Side-chain edits in a nanobody modelled against a HigA family antidote protein

Target, an addiction module antidote protein of the HigA family from Chlamydiota (possibly a single domain): MMVRKRKPTHPGIILEEHYIKPLKITKSFLADSVGISRNTLYKILKKESRITAEVAIRLAKALRTTPELWLNLQQQYDVWEAEHNKEIHSENIRPIVPLAAISYR

Starting binder, a 117-residue nanobody (VHH): QVQLQESGGGLVQPGGSLRLSCAASGSTISDNVVGWYRQAPGKQREPVAISLENGSPHYAEPVKGRFTISRDNAQNKVYLQMNSLKPEDTAVYYCWLHLSDTGKSSWGQGTQVTVSS

Modelled complex:
């Protein structure tokens, strides 16, 4: 995996800029179509809420994508956030799976 | 300013193949989301393929298994390999680039793909 230097794009941004706007659908229509509240949708679009597996399935059905699109966007964002959050305290974890020995021979 | 220029469209028979190319200038495609839309006459634009910042490809249901999105970061180009083309694939195909650092998106001018009769 390549280490990213900047925050990846939140799935809410892709949903708005590359699905909602180009398809010319309203946010109200999308929320109704996928069975979530308009408030929930707005939070996703504002990067204030994550896309869950259930929401990803519903978005995929409505937009004829895969659930994996939304989940991979969310995962990429979540991993970056976790790696850049010192409160996770992951820097002190040592590997317990041995690396293959490399010898100068 | 970011500019995107598609090429590679044309007339092809059902079952044929085309490779679309999208040249980006004014910004890099590296570490950004890129994708393809299409728009058939009288229809709304529909997503076709998307490549995430990490290179993970995703496809719309109608093209899955037939189309492949790829990148050449060194040449700053995005490609769409289209195999097993069908008449319903007839459309203008647009590439797009979303800049994760600015939150702004750019679209190209489009290239026409016509699958026979």
């Amino acid at each position: 995996m390549m280490v990213r230097k900047r925050k990846p794009t939140h799935p809410g941004i892709i949903l708005e800029e590359h699905y909602i706007k180009p398809l010319k659908i309203t946010k109200s229509f999308l929320a109704d179509s996928v069975g979530i509240s308009r408030n929930t949708l707005y939070k996703i679009l504002k990067k204030e809420s994550r896309i869950t597996a259930e929401v990803a399935i519903r978005l995929a059905k409505a937009l004829r994508t895969t659930p994996e699109l939304w989940l991979n966007l969310q995962q990429q964002y979540d991993v970056w956030e976790a790696e850049h959050n010192k409160e996770i305290h992951s820097e002190n974890i040592r590997p317990i799976v041995p690396l293959a020995a490399i010898s100068y021979r | 300013q970011v500019q995107l220029q598609e090429s590679g469209g044309g007339l092809v028979q059902p079952g044929g193949s085309l490779r679309l190319s999208c040249a980006a200038s004014g910004s890099t495609i590296s570490d950004n989301v890129v994708g393809w839309y299409r728009q058939a006459p009288g229809k709304q634009r529909e997503p076709v393929a998307i490549s995430l910042e990490n290179g993970s490809p995703h496809y719309a249901e109608p093209v899955k298994g037939r189309f492949t999105i790829s990148r050449d970061n060194a040449q700053n180009k995005v490609y769409l390999q289209m195999n097993s083309l069908k008449p319903e694939d007839t459309a203008v195909y647009y590439c797009w680039l979303h800049l994760s650092d600015t939150g702004k998106s750019s679209w190209g001018q489009g290239t026409q793909v016509t699958v026979s009769s």

The site combines the target's basic N-terminal loop, around R4 to T9, with helical stretches from I13 to L23 and from E68 to W80, and nearby loop residues such as K47 and R64. Numbering is sequential along each chain, not by an antibody scheme. All structures and changes in binding described here are computed, and none has been checked by experiment. Each candidate is made from the running best and compared with it. Edits always refer to the binder.

Candidate 1, E53Y+S100T, is strongly disfavored by the calculation. In the starting design, E53 of CDR2 rests against target P8 and hydrogen bonds to target T9 and Q76, while S100 of CDR3 only grazes the N-terminal loop. The edited binder has no reliable placement. A bulky ring may be unable to reproduce the glutamate's bonds, but the two edits cannot be separated.

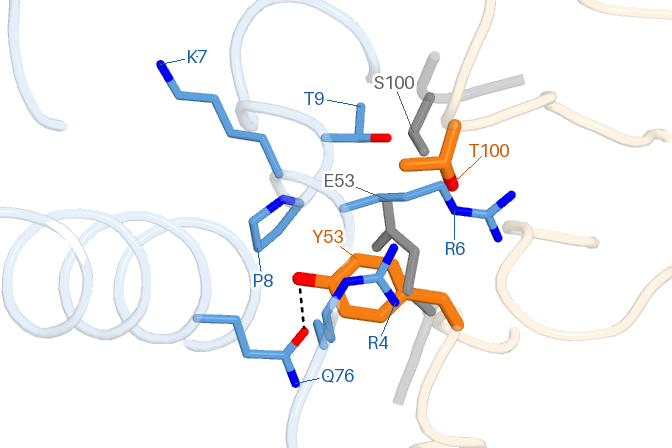
E53Y+S100T near target P8, T9 and Q76, with old side chains gray, new ones orange and target residues blue. Here and below, any dashes link polar atoms that lie close in one sampled model; some don't hold up in repeat predictions, and the text doesn't count them.

With candidate 2, I50S+S105G, predicted affinity is much lower. I50 of CDR2 lies against target L69, and S105 of CDR3 hydrogen bonds to target H18. The edits remove a hydrophobic side chain and a hydroxyl, and either loss could explain why the modelled complex becomes uncertain.

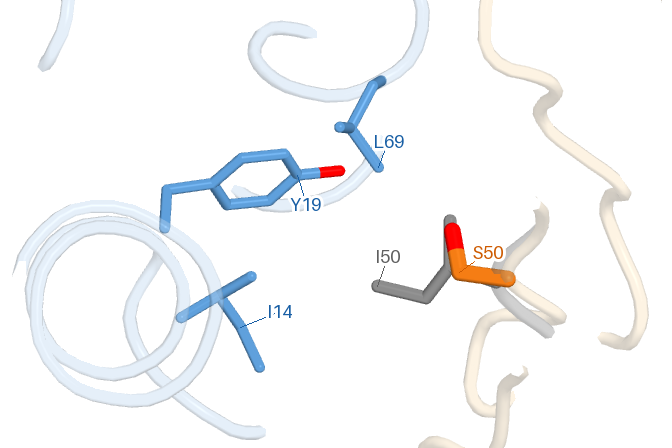
I50S with target I14, Y19 and L69.

Candidate 3 introduces H58N+H98R and also has far lower predicted affinity. H58 of CDR2 covers target E68, L69 and N72, hydrogen bonding to the last. H98 of CDR3 sits against target T9, I13 and H18, and bonds to H18. No dependable geometry emerges, perhaps because neither a small amide nor a long cation fits like the ring it replaces.

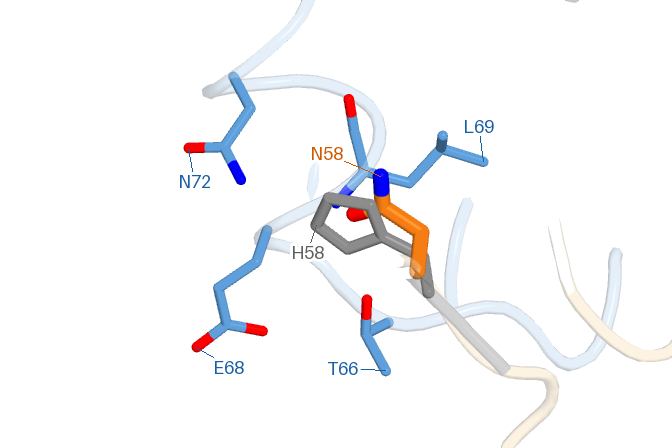
H58N beside target E68, L69 and N72.

Candidate 4 carries E53R alone, which the calculation heavily disfavors. The glutamate that bonds to target T9 and Q76 gives way to a positive side chain beside an already basic loop, and the binder's position becomes unclear. Lost hydrogen bonds and repulsion are both plausible causes in this background.

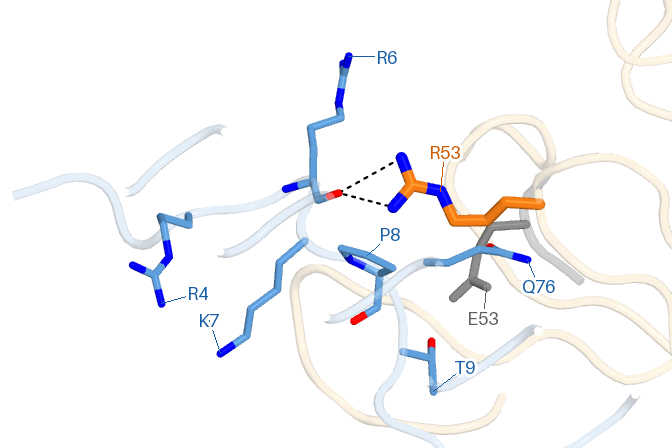
E53R near target R4, P8, T9 and Q76.

For candidate 5, G103D, predicted affinity is higher. G103 of CDR3 has no persistent contact, whereas the aspartate forms a salt bridge with target K47. The backbone of binder S30 also gains a hydrogen bond to target R6. The benefit probably comes from pairing an unused position with an available positive charge. G103D enters the running best.

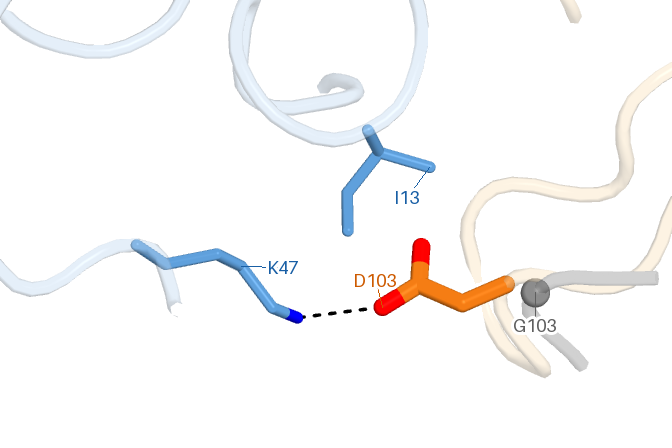
G103D with target I13 and K47.

The calculation strongly disfavors candidate 6, L52G+S100E. L52 of CDR2 contacts target N72 and L73, and S100 now hydrogen bonds to the backbone of target K7. Glycine gives up the leucine's packing, and glutamate may be too long for the serine's place, although the poorly defined complex cannot show which matters.

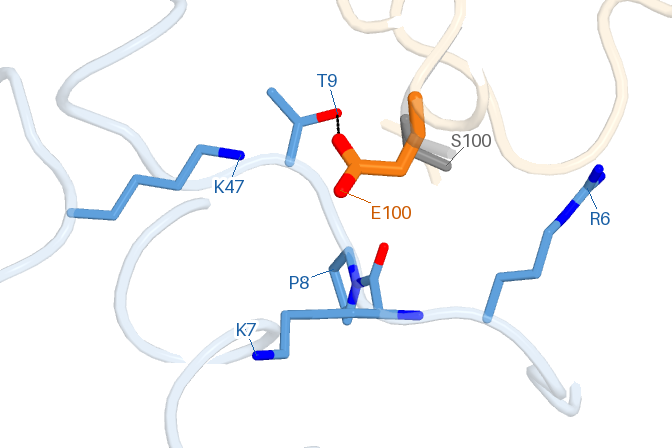
S100E beside target R6, K7, P8 and T9.

Candidate 7, L52E+N54S, has lower predicted affinity. E52 hydrogen bonds to target N72 and Q76 but lacks the leucine's contact with L73. Next along CDR2, N54 packs against and bonds to target Q76, which the shorter serine hardly reaches. Binder I50 and H58 gain contacts with target Y19 and T66, respectively, but binder E53 loses P8 and Q76, and binder E61 loses its backbone bond to R64. The new polar contacts apparently do not repay these losses.

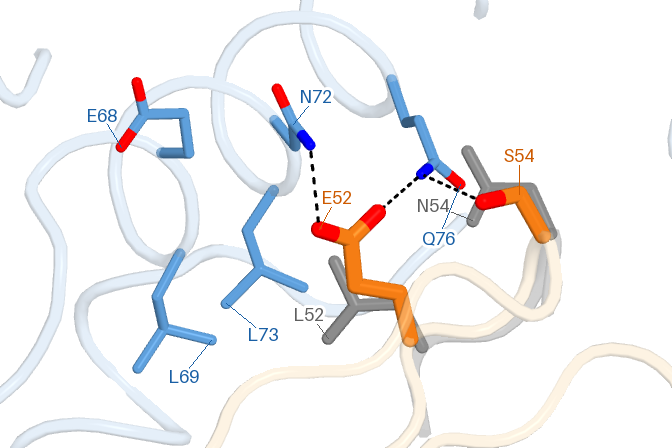
L52E+N54S against target N72, L73 and Q76.

Candidate 8, N32G+E53R, is favored by the calculation. In CDR1, glycine gives up the hydrogen bond from N32 to target R6. R53 loses the glutamate's bonds to target T9 and Q76, but lies along R4 and P8 and bonds to the R6 backbone, despite the like charge of R4. Binder D31 gains a salt bridge to target R4 and packing against R6, the S30 backbone switches from R6 to R4, and N54 loosens its hold on Q76.

E53R was disfavored alone, so its effect appears to depend on context. Glycine may let CDR1 settle differently against the basic loop, but G103D is also present now, so N32G cannot take sole credit. Both edits are carried forward.

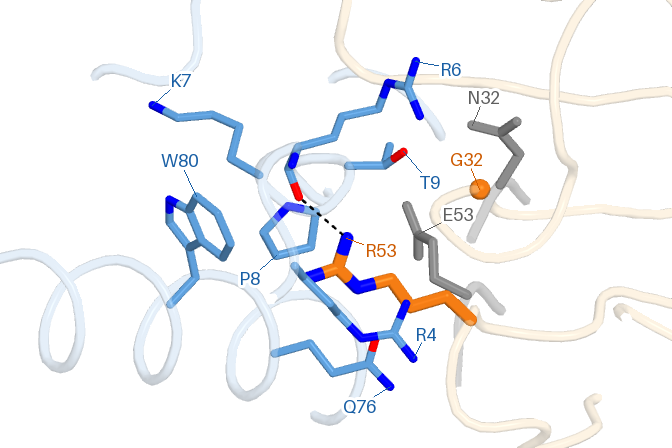
N32G+E53R with target R4, R6, P8 and Q76.

Predicted affinity falls sharply for candidate 9, D31S+D101T. In the running best, D31 of CDR1 forms salt bridges with target R4 and R6, and D101 of CDR3 also pairs with R6. With both neutralized, no convincing complex is obtained, which suggests that the arginines need acidic partners without showing which aspartate matters more.

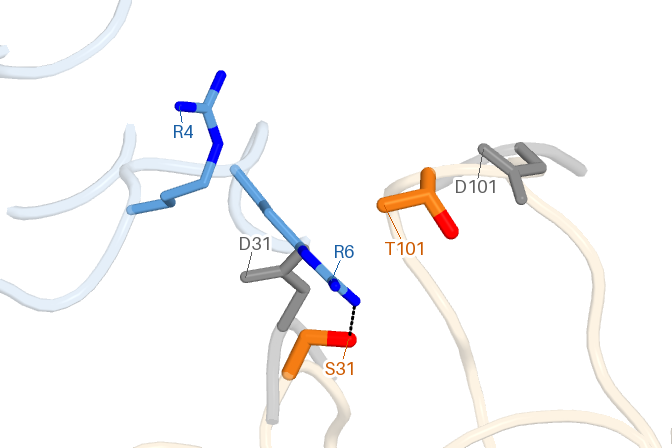
D31S+D101T near target R4 and R6.

Candidate 10, H58S+L99Y, is likewise far below the running best in predicted affinity. H58 rests on target E68 and L69, and L99 of CDR3 on target R6. Serine offers little surface to the helix, while tyrosine could crowd the arginine. Both ideas are tentative, since the binder cannot be placed with confidence.

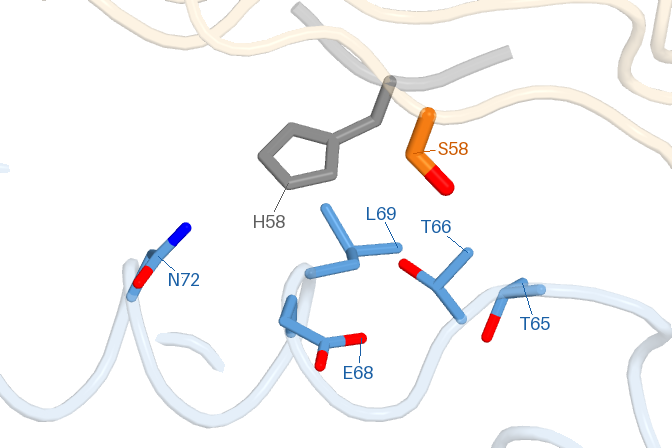
H58S beside target E68, L69 and N72.

Candidate 11 combines L99D+D103K and is strongly disfavored by the calculation. L99 supplies a nonpolar surface for target R6, and D103 touches target I13 while pairing with K47. The new arrangement is unresolved. Lysine would face a like charge at K47, and aspartate, though complementary to R6, may not replace the leucine's packing.

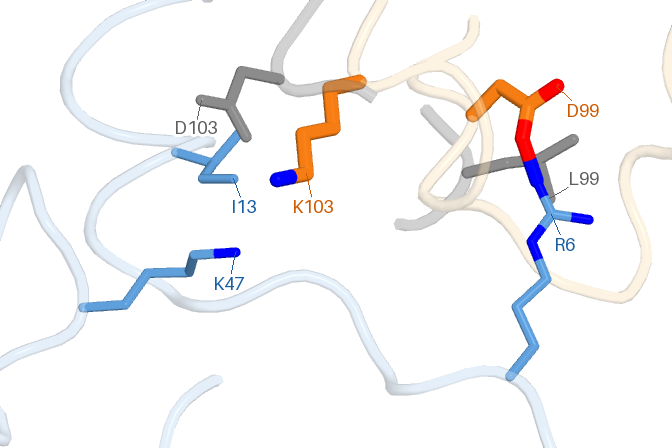
L99D+D103K with target R6, I13 and K47.

For candidate 12, S100D+D103A, predicted affinity is much lower. S100 contacts target K7, while D100 spreads across R6, K7 and P8 and hydrogen bonds to R6 and T9. Alanine at 103, however, loses both target I13 and K47. Binder Q44, H58 and D101 gain contacts, but S30 and D31 lose their bonds to target R4, and V33 leaves T9. Richer contacts at one position seem not to compensate for the lost salt bridges.

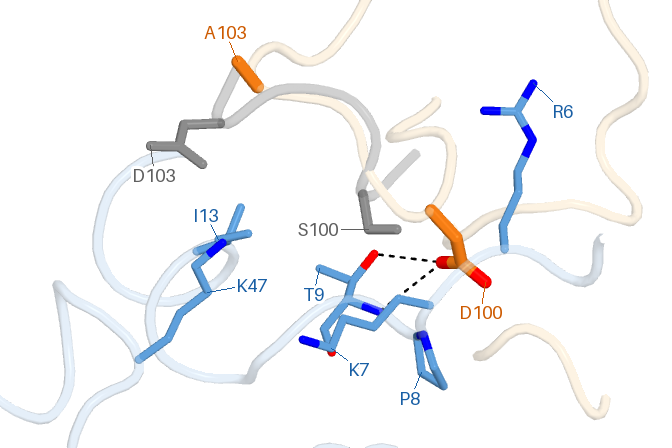
S100D+D103A among target R6, K7, T9, I13 and K47.

The calculation weighs heavily against candidate 13, D31N+L99F. Asparagine keeps the shape of D31 but not the charge that pairs with target R4 and R6, and phenylalanine enlarges the side chain lying on R6. The model gives no trustworthy orientation. This fits a need for charge at 31, although crowding at 99 could equally be responsible.

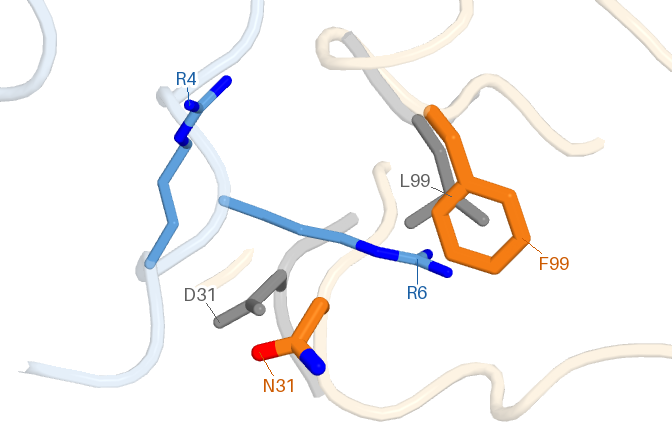
D31N+L99F next to target R4 and R6.

Candidate 14, R53D+H58N, has far lower predicted affinity. D53 turns the like-charge approach to target R4 into a salt bridge and bonds to the T9 backbone, but forfeits the arginine's packing and its bond to R6. N58 keeps target L69 and loses E68. Binder D31 and N54 gain some packing, yet D31 loses its salt bridge to target R6, S30 its bond to R4, and I50 its contact with Y19. An attractive charge pair may be worth less than the network it disturbs, though H58N could also account for the drop.

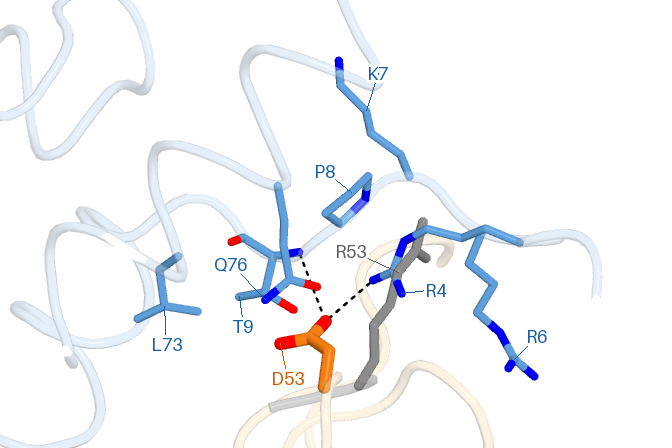
R53D with target R4, R6, P8 and T9.

With candidate 15, S27D+H58F, predicted affinity is higher. S27 of CDR1 only brushes target R6, whereas D27 forms a salt bridge with it. F58 keeps the histidine's contacts with target E68 and L69 and extends to N72. Added charge pairing and a broader nonpolar ring may each contribute, and both edits join the running best.

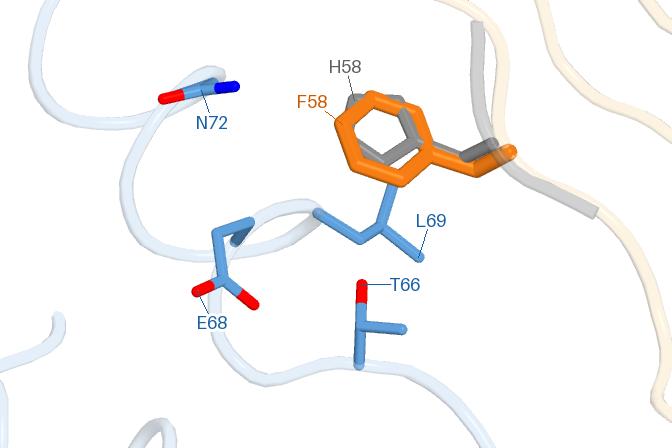
H58F against target E68, L69 and N72.

Candidate 16, V33G, is strongly disfavored by the calculation. V33 of CDR1 nestles against target T9 and I14, and without it the binder has no well-defined position. This single edit points to the valine itself, which may fill space at the interface and also restrain a loop that already has glycine at 32.

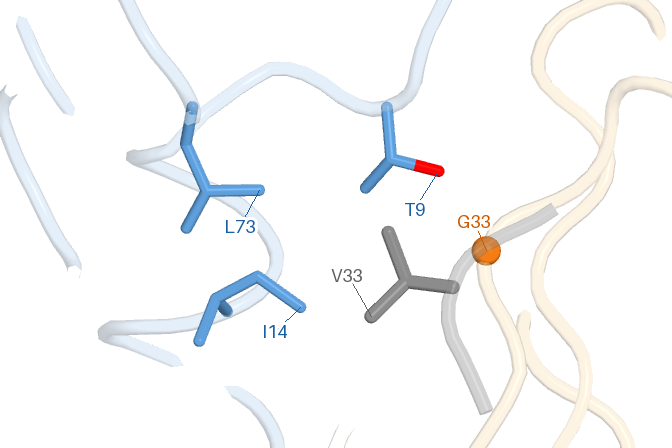
V33G near target T9, I14 and L73.

The best design overall is candidate 15, which carries S27D+N32G+E53R+H58F+G103D. Its modelled interface is confident, and it is strongly favored over the starting design by the calculation.

Final binder: QVQLQESGGGLVQPGGSLRLSCAASGDTISDGVVGWYRQAPGKQREPVAISLRNGSPFYAEPVKGRFTISRDNAQNKVYLQMNSLKPEDTAVYYCWLHLSDTDKSSWGQGTQVTVSS

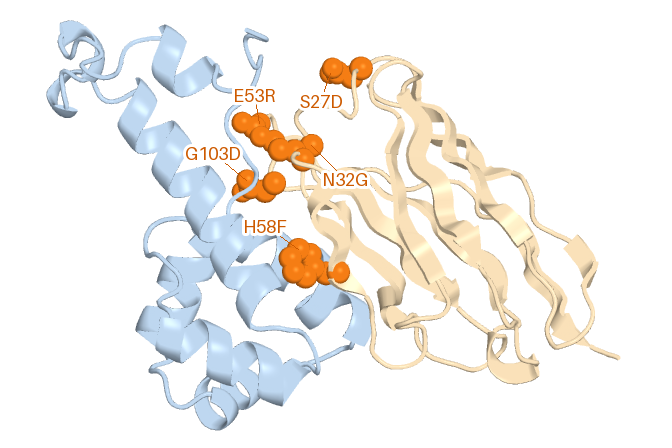
The final complex, with the target pale blue, the binder pale orange and side chains that differ from the start as orange spheres.

The predictions favor a binder that meets this target's basic residues with well-placed acids: D27, D31 and D101 around target R6, D31 also at R4, and D103 at K47. The gain from D103 is the most direct evidence, because it was introduced alone. Charge is not a sufficient guide, however, since R53 beside target R4 is favored in the company of G32 and D103.

The modelled interface also relies on nonpolar packing, from binder V33 at target T9 and I14, I50 at L69, L52 at L73, an aromatic ring at 58 over E68 to N72, and L99 along R6. Binder Y37, W96 and W107 surround target H18, though they were never varied. Hydrogen bonds from binder N54, H98, S100 and S105 reach target Q76, T9, K7 and H18, respectively.

The calculations argue against stripping the side chain from 33 and, with the caution due to paired edits, against neutralizing or reversing the aspartates, putting small or polar residues at 50, 52 or 58, or exchanging L99 for an aromatic or acidic residue. They favor new contacts that leave the existing packing and salt bridges in place.